Engineer: The target is an ATP-cone domain-containing protein from Clostridium, possibly just one domain of it.

Target: MNIIKKDGRIEEFKIEKLSTSLSNAASDLNFTLNKSYINIIAKDVEETLKSIRKDNGKTSSYEVIGVVIDTLKNEKFSDVLRAYVKYRK

Starting nanobody, numbered sequentially: DVQLVESGGGLVQPGGSLRLSCAASGFTLSGYILGWFRQAPGKEREFIGAIRWGSGKTYYEVSEKGRFTISRDNSKNTLYLQMNSLRPEDTAVYYCAAQDPGTGNPGKEYWGQGTLVTVSS

Computed backbone of the complex, before any changes:
Amino acid sequence: MNIIKKDGRIEEFKIEKLSTSLSNAASDLNFTLNKSYINIIAKDVEETLKSIRKDNGKTSSYEVIGVVIDTLKNEKFSDVLRAYVKYRK
Amino acid sequence: DVQLVESGGGLVQPGGSLRLSCAASGFTLSGYILGWFRQAPGKEREFIGAIRWGSGKTYYEVSEKGRFTISRDNSKNTLYLQMNSLRPEDTAVYYCAAQDPGTGNPGKEYWGQGTLVTVSS
């Protein structure tokens, strides 16, 4: 699956990059989520993106961010959600 | 306070089955992720799988898929690990762990004491 960035560049979606972003966001709030549980969240995001895009194989940075926010909200990861939203620029 | 106690470990022959329990007490688990981990002698602790307590959705490491099943009994606040077709390499101390990032104690991770599973003829 590929991500179309805000500047038009195309980047491969990598679950490891999303997991690292979530871990870094949590660390900025001085707490650590279990790495295995972060990976579960990242996998849920990937599956949701694949479901939305079906056979297209392309998504946007905006869509990825929206799915991450929705996933964290639905799973009640309120502190991680707040950190993730703050960390975005 | 959340307390986790594993049970059901023991000696079992190769090819056998075993069900582990993790009894949680002190809290409603609806916002928690509960998972199973194991540590074999001389090895690093490895993740087996987890369940989101509220939804009941389960997740497994790929290498363990098909032999191990995670379930929960919400009325007993108990997490289960059903292990089938056991092999000597499954010998380890098995742990359950819980984390709820969405409450007033964010990032706090609770661990049980572990239960020993020995697979040997």

Analyst: Every structure and effect on binding here is computed, not measured.

Engineer: Y59W+E109D: good idea or bad idea for binding?

Analyst: Bad idea; predicted binding drops. The pair enlarges an aromatic ring in CDR2 and shortens an acidic side chain in CDR3. Neither parent nor variant docks reliably, so contacts can't explain the loss.

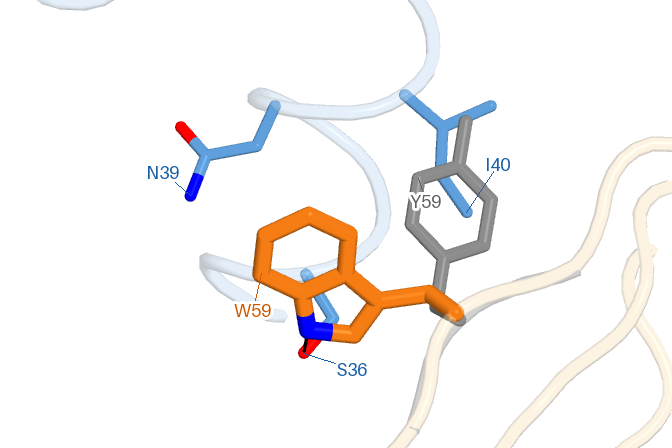
Y59W near target S36, N39 and I40, with the parent overlaid on the variant's pose; old side chains are gray, new ones orange and target residues blue. The close-ups each come from a single predicted structure, whose polar contacts are dashed; the discussion ignores those that don't recur across predictions.

Engineer: Good or bad for binding: G107M?

Analyst: Bad, by prediction. Methionine adds bulk to CDR3 and restricts its backbone, but without a trustworthy pose the cause stays open.

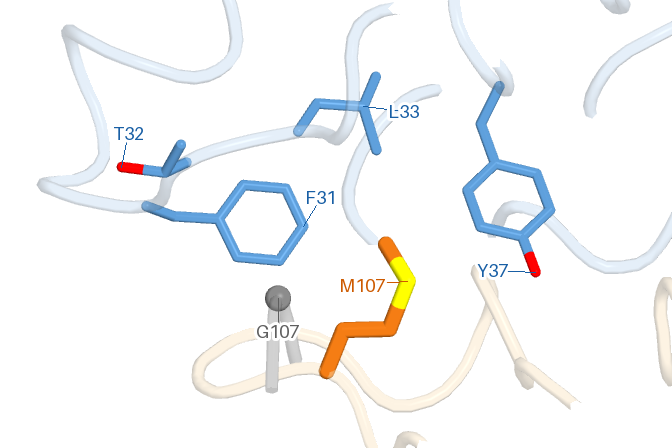
G107M near target F31, T32, L33 and Y37.

Engineer: Is A97K likely to be harmful to binding?

Analyst: Yes, it's predicted to be harmful. A long, charged side chain may fit poorly at the base of CDR3, though there are no dependable contacts to check that against.

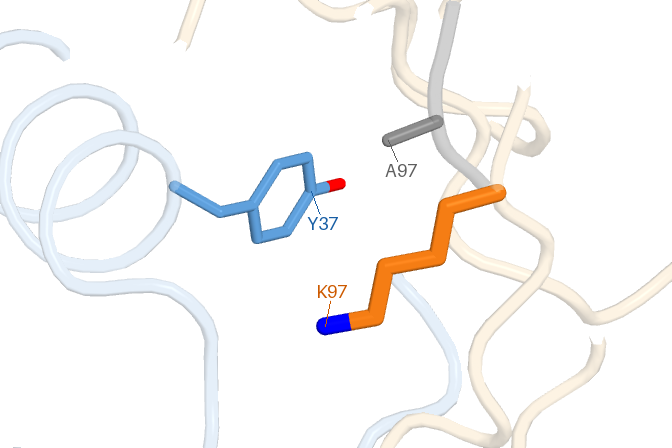
A97K beside target Y37.

Engineer: Is K57Y something I'd regret ordering, binding-wise?

Analyst: Probably; modelled binding gets worse. CDR2 trades a positive charge for an aromatic ring. Both poses are uncertain, so the reason is too.

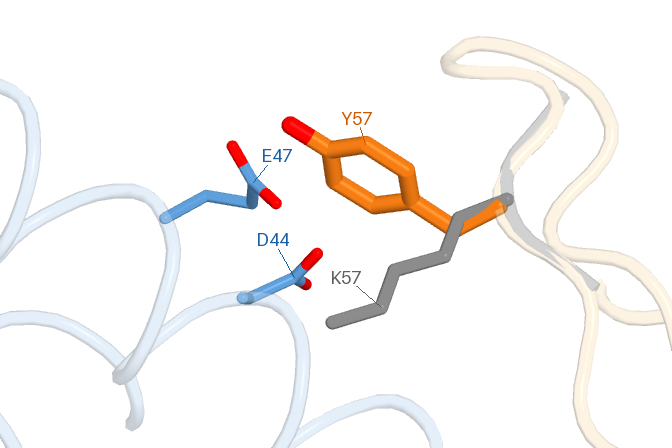
K57Y near target D44 and E47, with the parent overlaid on the variant's pose.

Engineer: Could L34V+P106G weaken the interaction with the target?

Analyst: Unlikely; it's expected to strengthen it, and this variant becomes the parent. A credible pose appears, with V34 in CDR1 grazing target Y37, and G106 in CDR3 grazing target F31 and D79. Such light contacts suggest that a smaller side chain or a freer backbone helps the loops settle, but neither mutation can take sole credit.

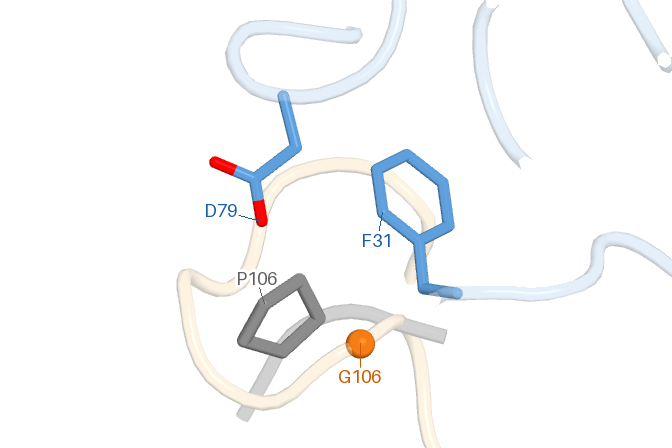
P106G near target F31 and D79.

Engineer: A50L: good idea or bad idea?

Analyst: Bad idea; computed affinity falls. The parent's A50, in CDR2, lightly touches target Y37 and I40, and with leucine the pose becomes uncertain. Those neighbors suit a hydrophobic group, but there is probably room for only a small one.

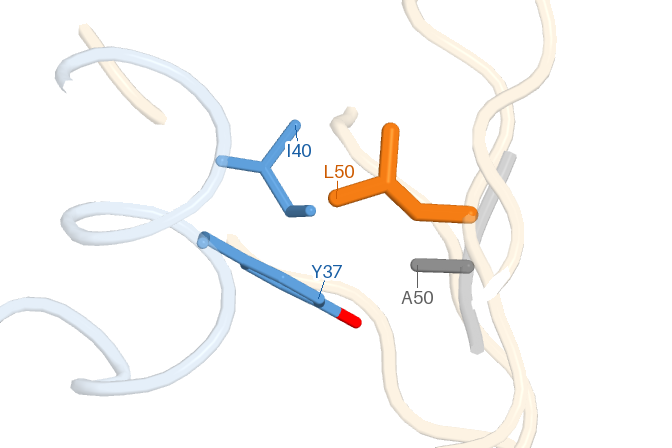
A50L beside target Y37 and I40.

Engineer: Good or bad for binding: G106W?

Analyst: Neither, in the prediction, so G106 stays. Where glycine only brushes target F31 and D79, tryptophan packs against F31 and makes a backbone hydrogen bond to D79. Meanwhile, binder P101 loses its packing on target L33, which may cancel the gain.

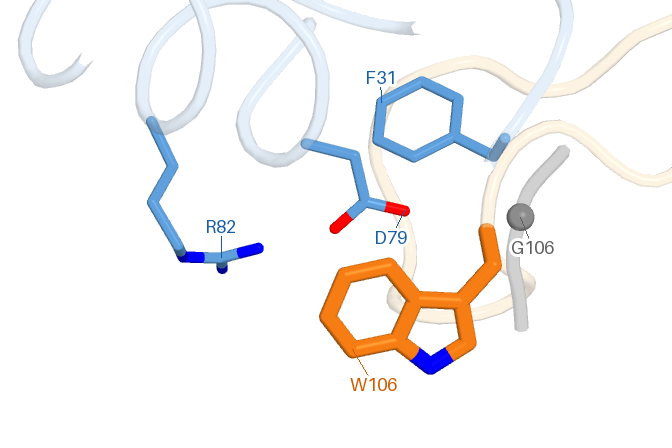
G106W near target F31, D79 and R82.

Engineer: Is Y59M likely to be harmful?

Analyst: Yes, the model expects weaker binding. Binder Y59 rests against I40 and D44 on a target helix and hydrogen-bonds to D44. Methionine has neither the flat ring nor the hydroxyl, and the variant docks unreliably, suggesting that hydrophobicity alone isn't enough here.

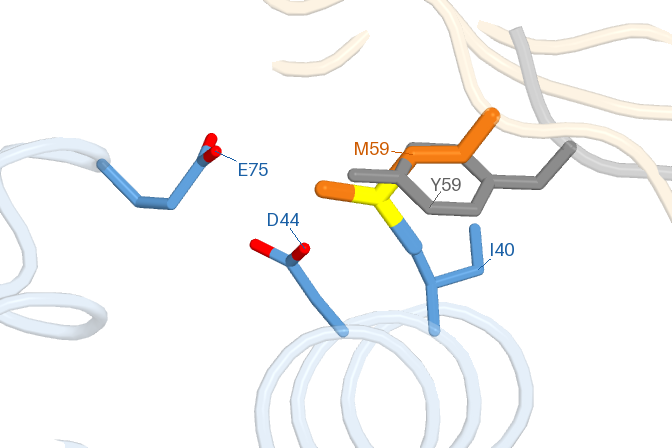
Y59M near target I40, D44 and E75.

Engineer: Would I regret ordering T103G?

Analyst: No, it improves predicted binding and is carried forward. In CDR3, threonine's slight contact with target D79 gives way to glycine's slight contacts with target F31 and V80. Elsewhere, binder I33 and P101 gain packing on target I41, while P101 leaves target L33 and binder R52 loses its salt bridge to target E75. Glycine may let the loop reseat itself.

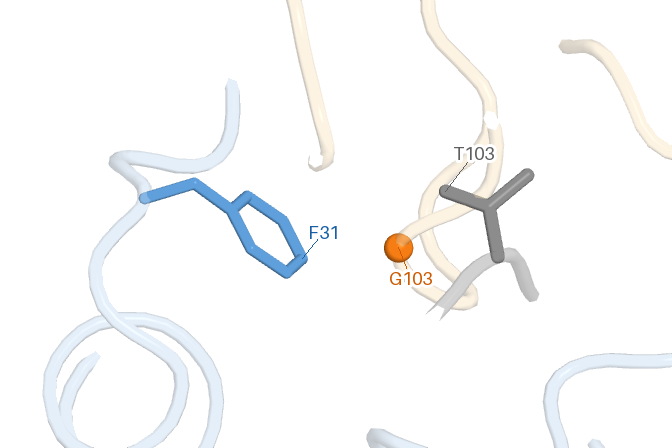
T103G near target F31, with the parent overlaid on the variant's pose.

Engineer: Could S55N weaken the interaction?

Analyst: Unlikely; it's expected to stay similar, and the parent keeps S55. That CDR2 serine has no consistent target contact, whereas asparagine hydrogen-bonds to target E75, and binder P101 regains target L33. The new bond may do little more than replace bonds to water.

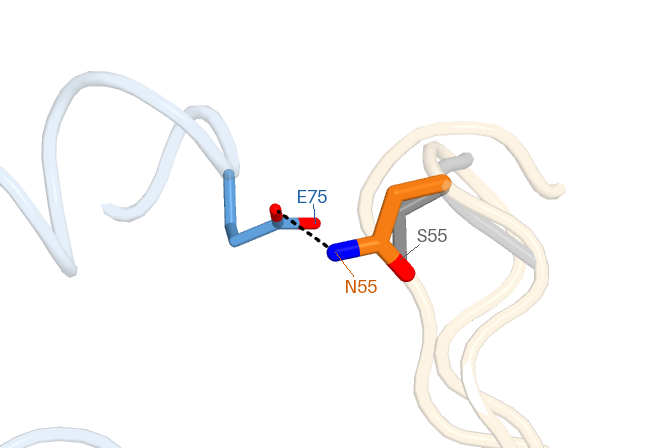
S55N beside target E75.

Engineer: I33W+G103Y: good idea or bad idea?

Analyst: Bad idea; predicted binding drops sharply. The parent's I33, in CDR1, nestles against target Y37, I40 and I41, while its G103 skims target F31 and V80. With two large aromatics there, no reliable pose remains. Crowding is plausible at either position.

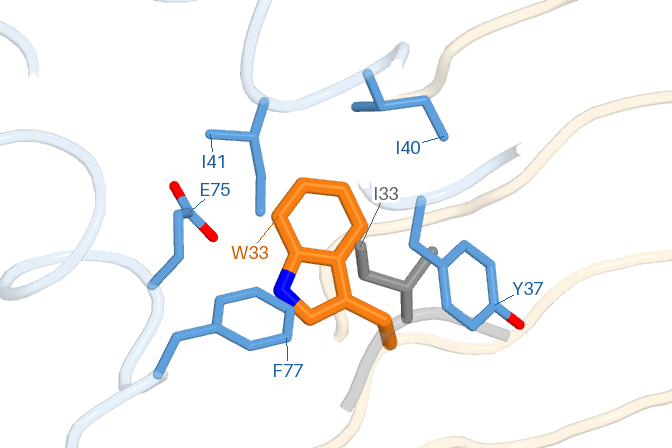
I33W among target Y37, I40, I41, E75 and F77.

Engineer: Good or bad for binding: G35Y?

Analyst: Very bad, by prediction. Binder G35, in CDR1, hydrogen-bonds through its backbone to target Y37, and the variant no longer docks convincingly. Glycine probably leaves a hollow for the target's ring that the added tyrosine would fill.

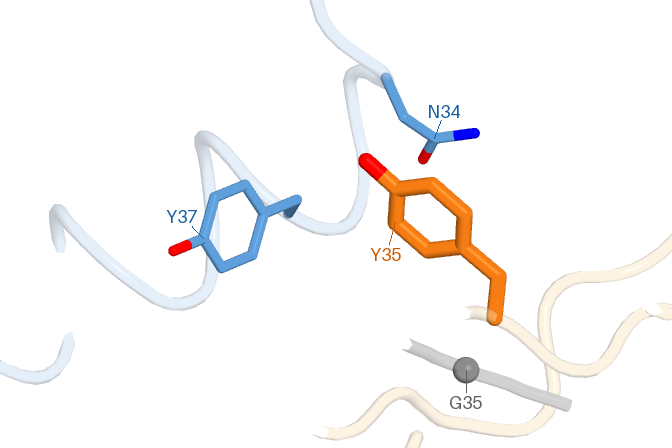
G35Y near target N34 and Y37.

Engineer: Is G106L+G107V likely to harm binding?

Analyst: Yes, the predicted harm is large. Both CDR3 glycines lightly touch target F31, and replacing them leaves the pose unresolved. Since position 106 tolerates tryptophan and G107M fares worse alone, I suspect the branched valine at 107, though this pair doesn't isolate it.

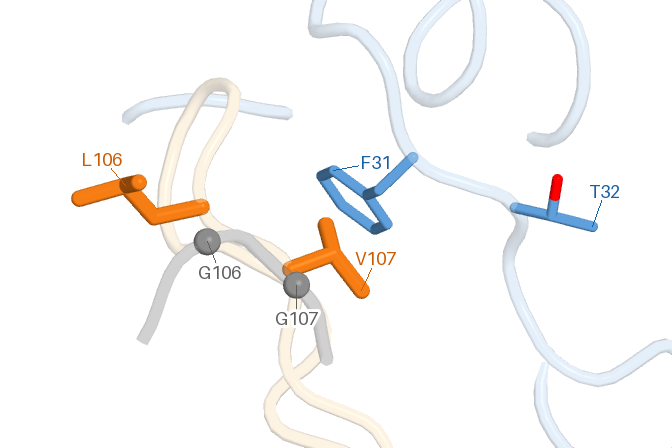
G106L+G107V near target F31 and T32, with the variant overlaid on the parent's pose.

Engineer: Is P101L something I'd regret ordering?

Analyst: No, modelled binding improves greatly, and this becomes the parent. In CDR3, proline packs against target I41. Leucine instead lies against target F77 and V80 and forms backbone-to-backbone hydrogen bonds with target S78 and D79. Proline lacks a backbone NH, so the swap plausibly helps twice, supplying a hydrogen-bond donor and a hydrophobic side chain with more reach.

Binder I33 also trades target I41 for F77, and binder F47 and A50 gain packing on target Y37. These gains apparently outweigh losing binder K57's salt bridge to target E47 and binder Y59's hydrogen bond to target D44.

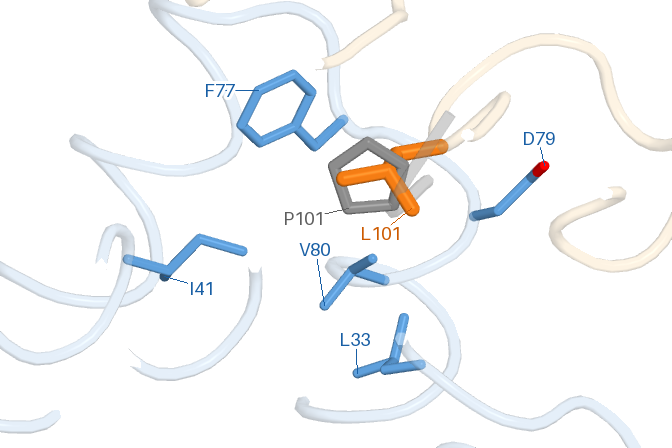
P101L among target L33, I41, F77, D79 and V80.

Engineer: Could G102M weaken the interaction?

Analyst: Yes, it's predicted to weaken it severely. This CDR3 glycine makes a backbone hydrogen bond to target S78; methionine leans on target K76 instead. Binder F47 and Y59 lose their packing on target Y37 and K43, respectively.

Some changes look favorable: binder R52 regains its salt bridge to target E75, binder Y59 packs and hydrogen-bonds with target D44, and binder D100 escapes the like charge of target D79. They don't compensate, which suggests that the loop's close backbone fit matters more.

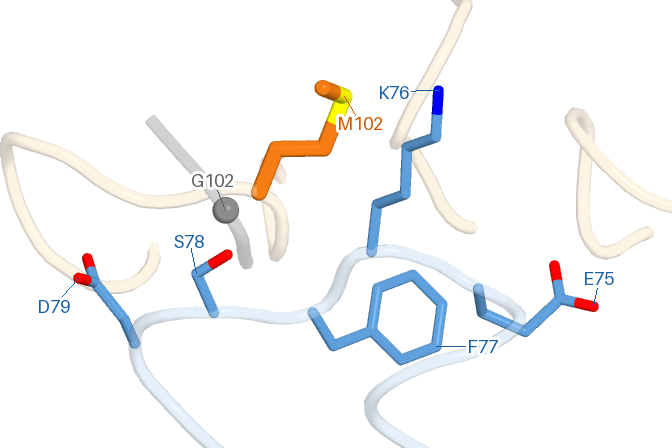
G102M near target E75, K76, F77, S78 and D79.

Engineer: I33L+Y59E: good idea or bad idea?

Analyst: Bad idea; computed binding drops. Leucine keeps isoleucine's contacts with target Y37 and F77 and adds I40 and I41. Glutamate keeps tyrosine's packing on target I40 and K43 and forms a salt bridge with K43, but sits near the target's negative D44. Binder R52 also loses its packing on target I40. Charge repulsion or the missing ring may be responsible, though the two mutations aren't separated.

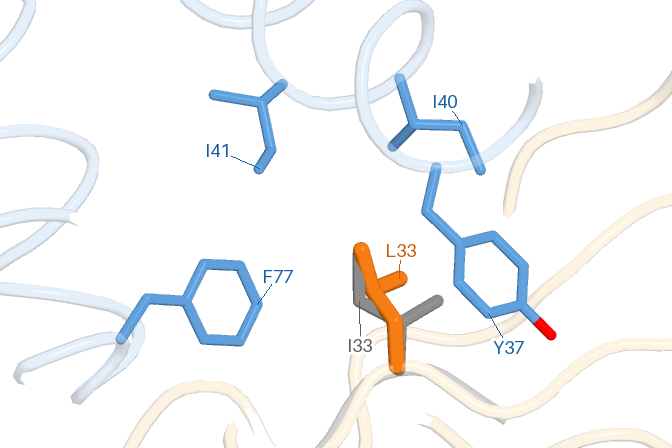
I33L among target Y37, I40, I41 and F77.

Engineer: Which design comes out best overall?

Analyst: The one carrying L34V+P101L+T103G+P106G. It has a confidently modelled interface and far better predicted binding than the start.

Its sequence: DVQLVESGGGLVQPGGSLRLSCAASGFTLSGYIVGWFRQAPGKEREFIGAIRWGSGKTYYEVSEKGRFTISRDNSKNTLYLQMNSLRPEDTAVYYCAAQDLGGGNGGKEYWGQGTLVTVSS

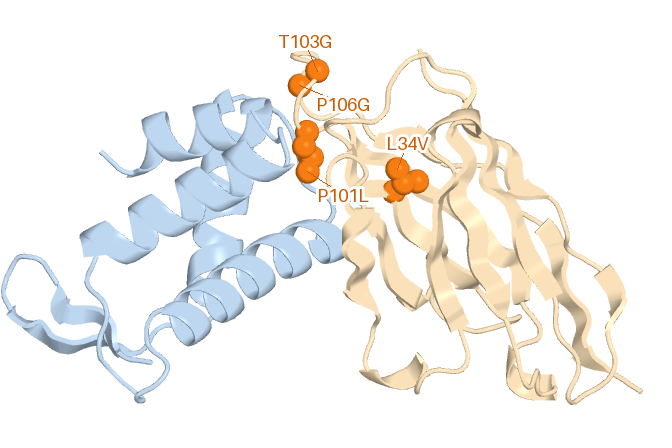
The whole final complex, with the target pale blue, the binder pale orange and side chains that differ from the start as orange spheres.

Engineer: What does this target want from a binder?

Analyst: The predictions favor a snug pocket for target Y37. Binder I33, F37, F47, A50 and Q99 pack around it, while the backbones of G35 and A97 hydrogen-bond to it. Binder positions 35, 50 and 97 are best kept small.

They also favor a CDR3 that follows the target from F77 to V80, with leucine at 101 providing hydrophobic packing and backbone pairing, and glycines at 102 to 104 hydrogen-bonding to target S78 and D79. In CDR2, tyrosine is the preferred residue tried at 59, against target I40 and K43, and R52 supplies a positive partner for target D44. Binder Q99 and E109 add hydrogen bonds around target N34, although R52, Q99 and E109 are never varied alone.

The predictions disfavor proline at binder position 101, bulk at 102 or 107, and possibly an acid beside target D44. Extra contacts from binder positions 55 and 106 bring no clear predicted gain.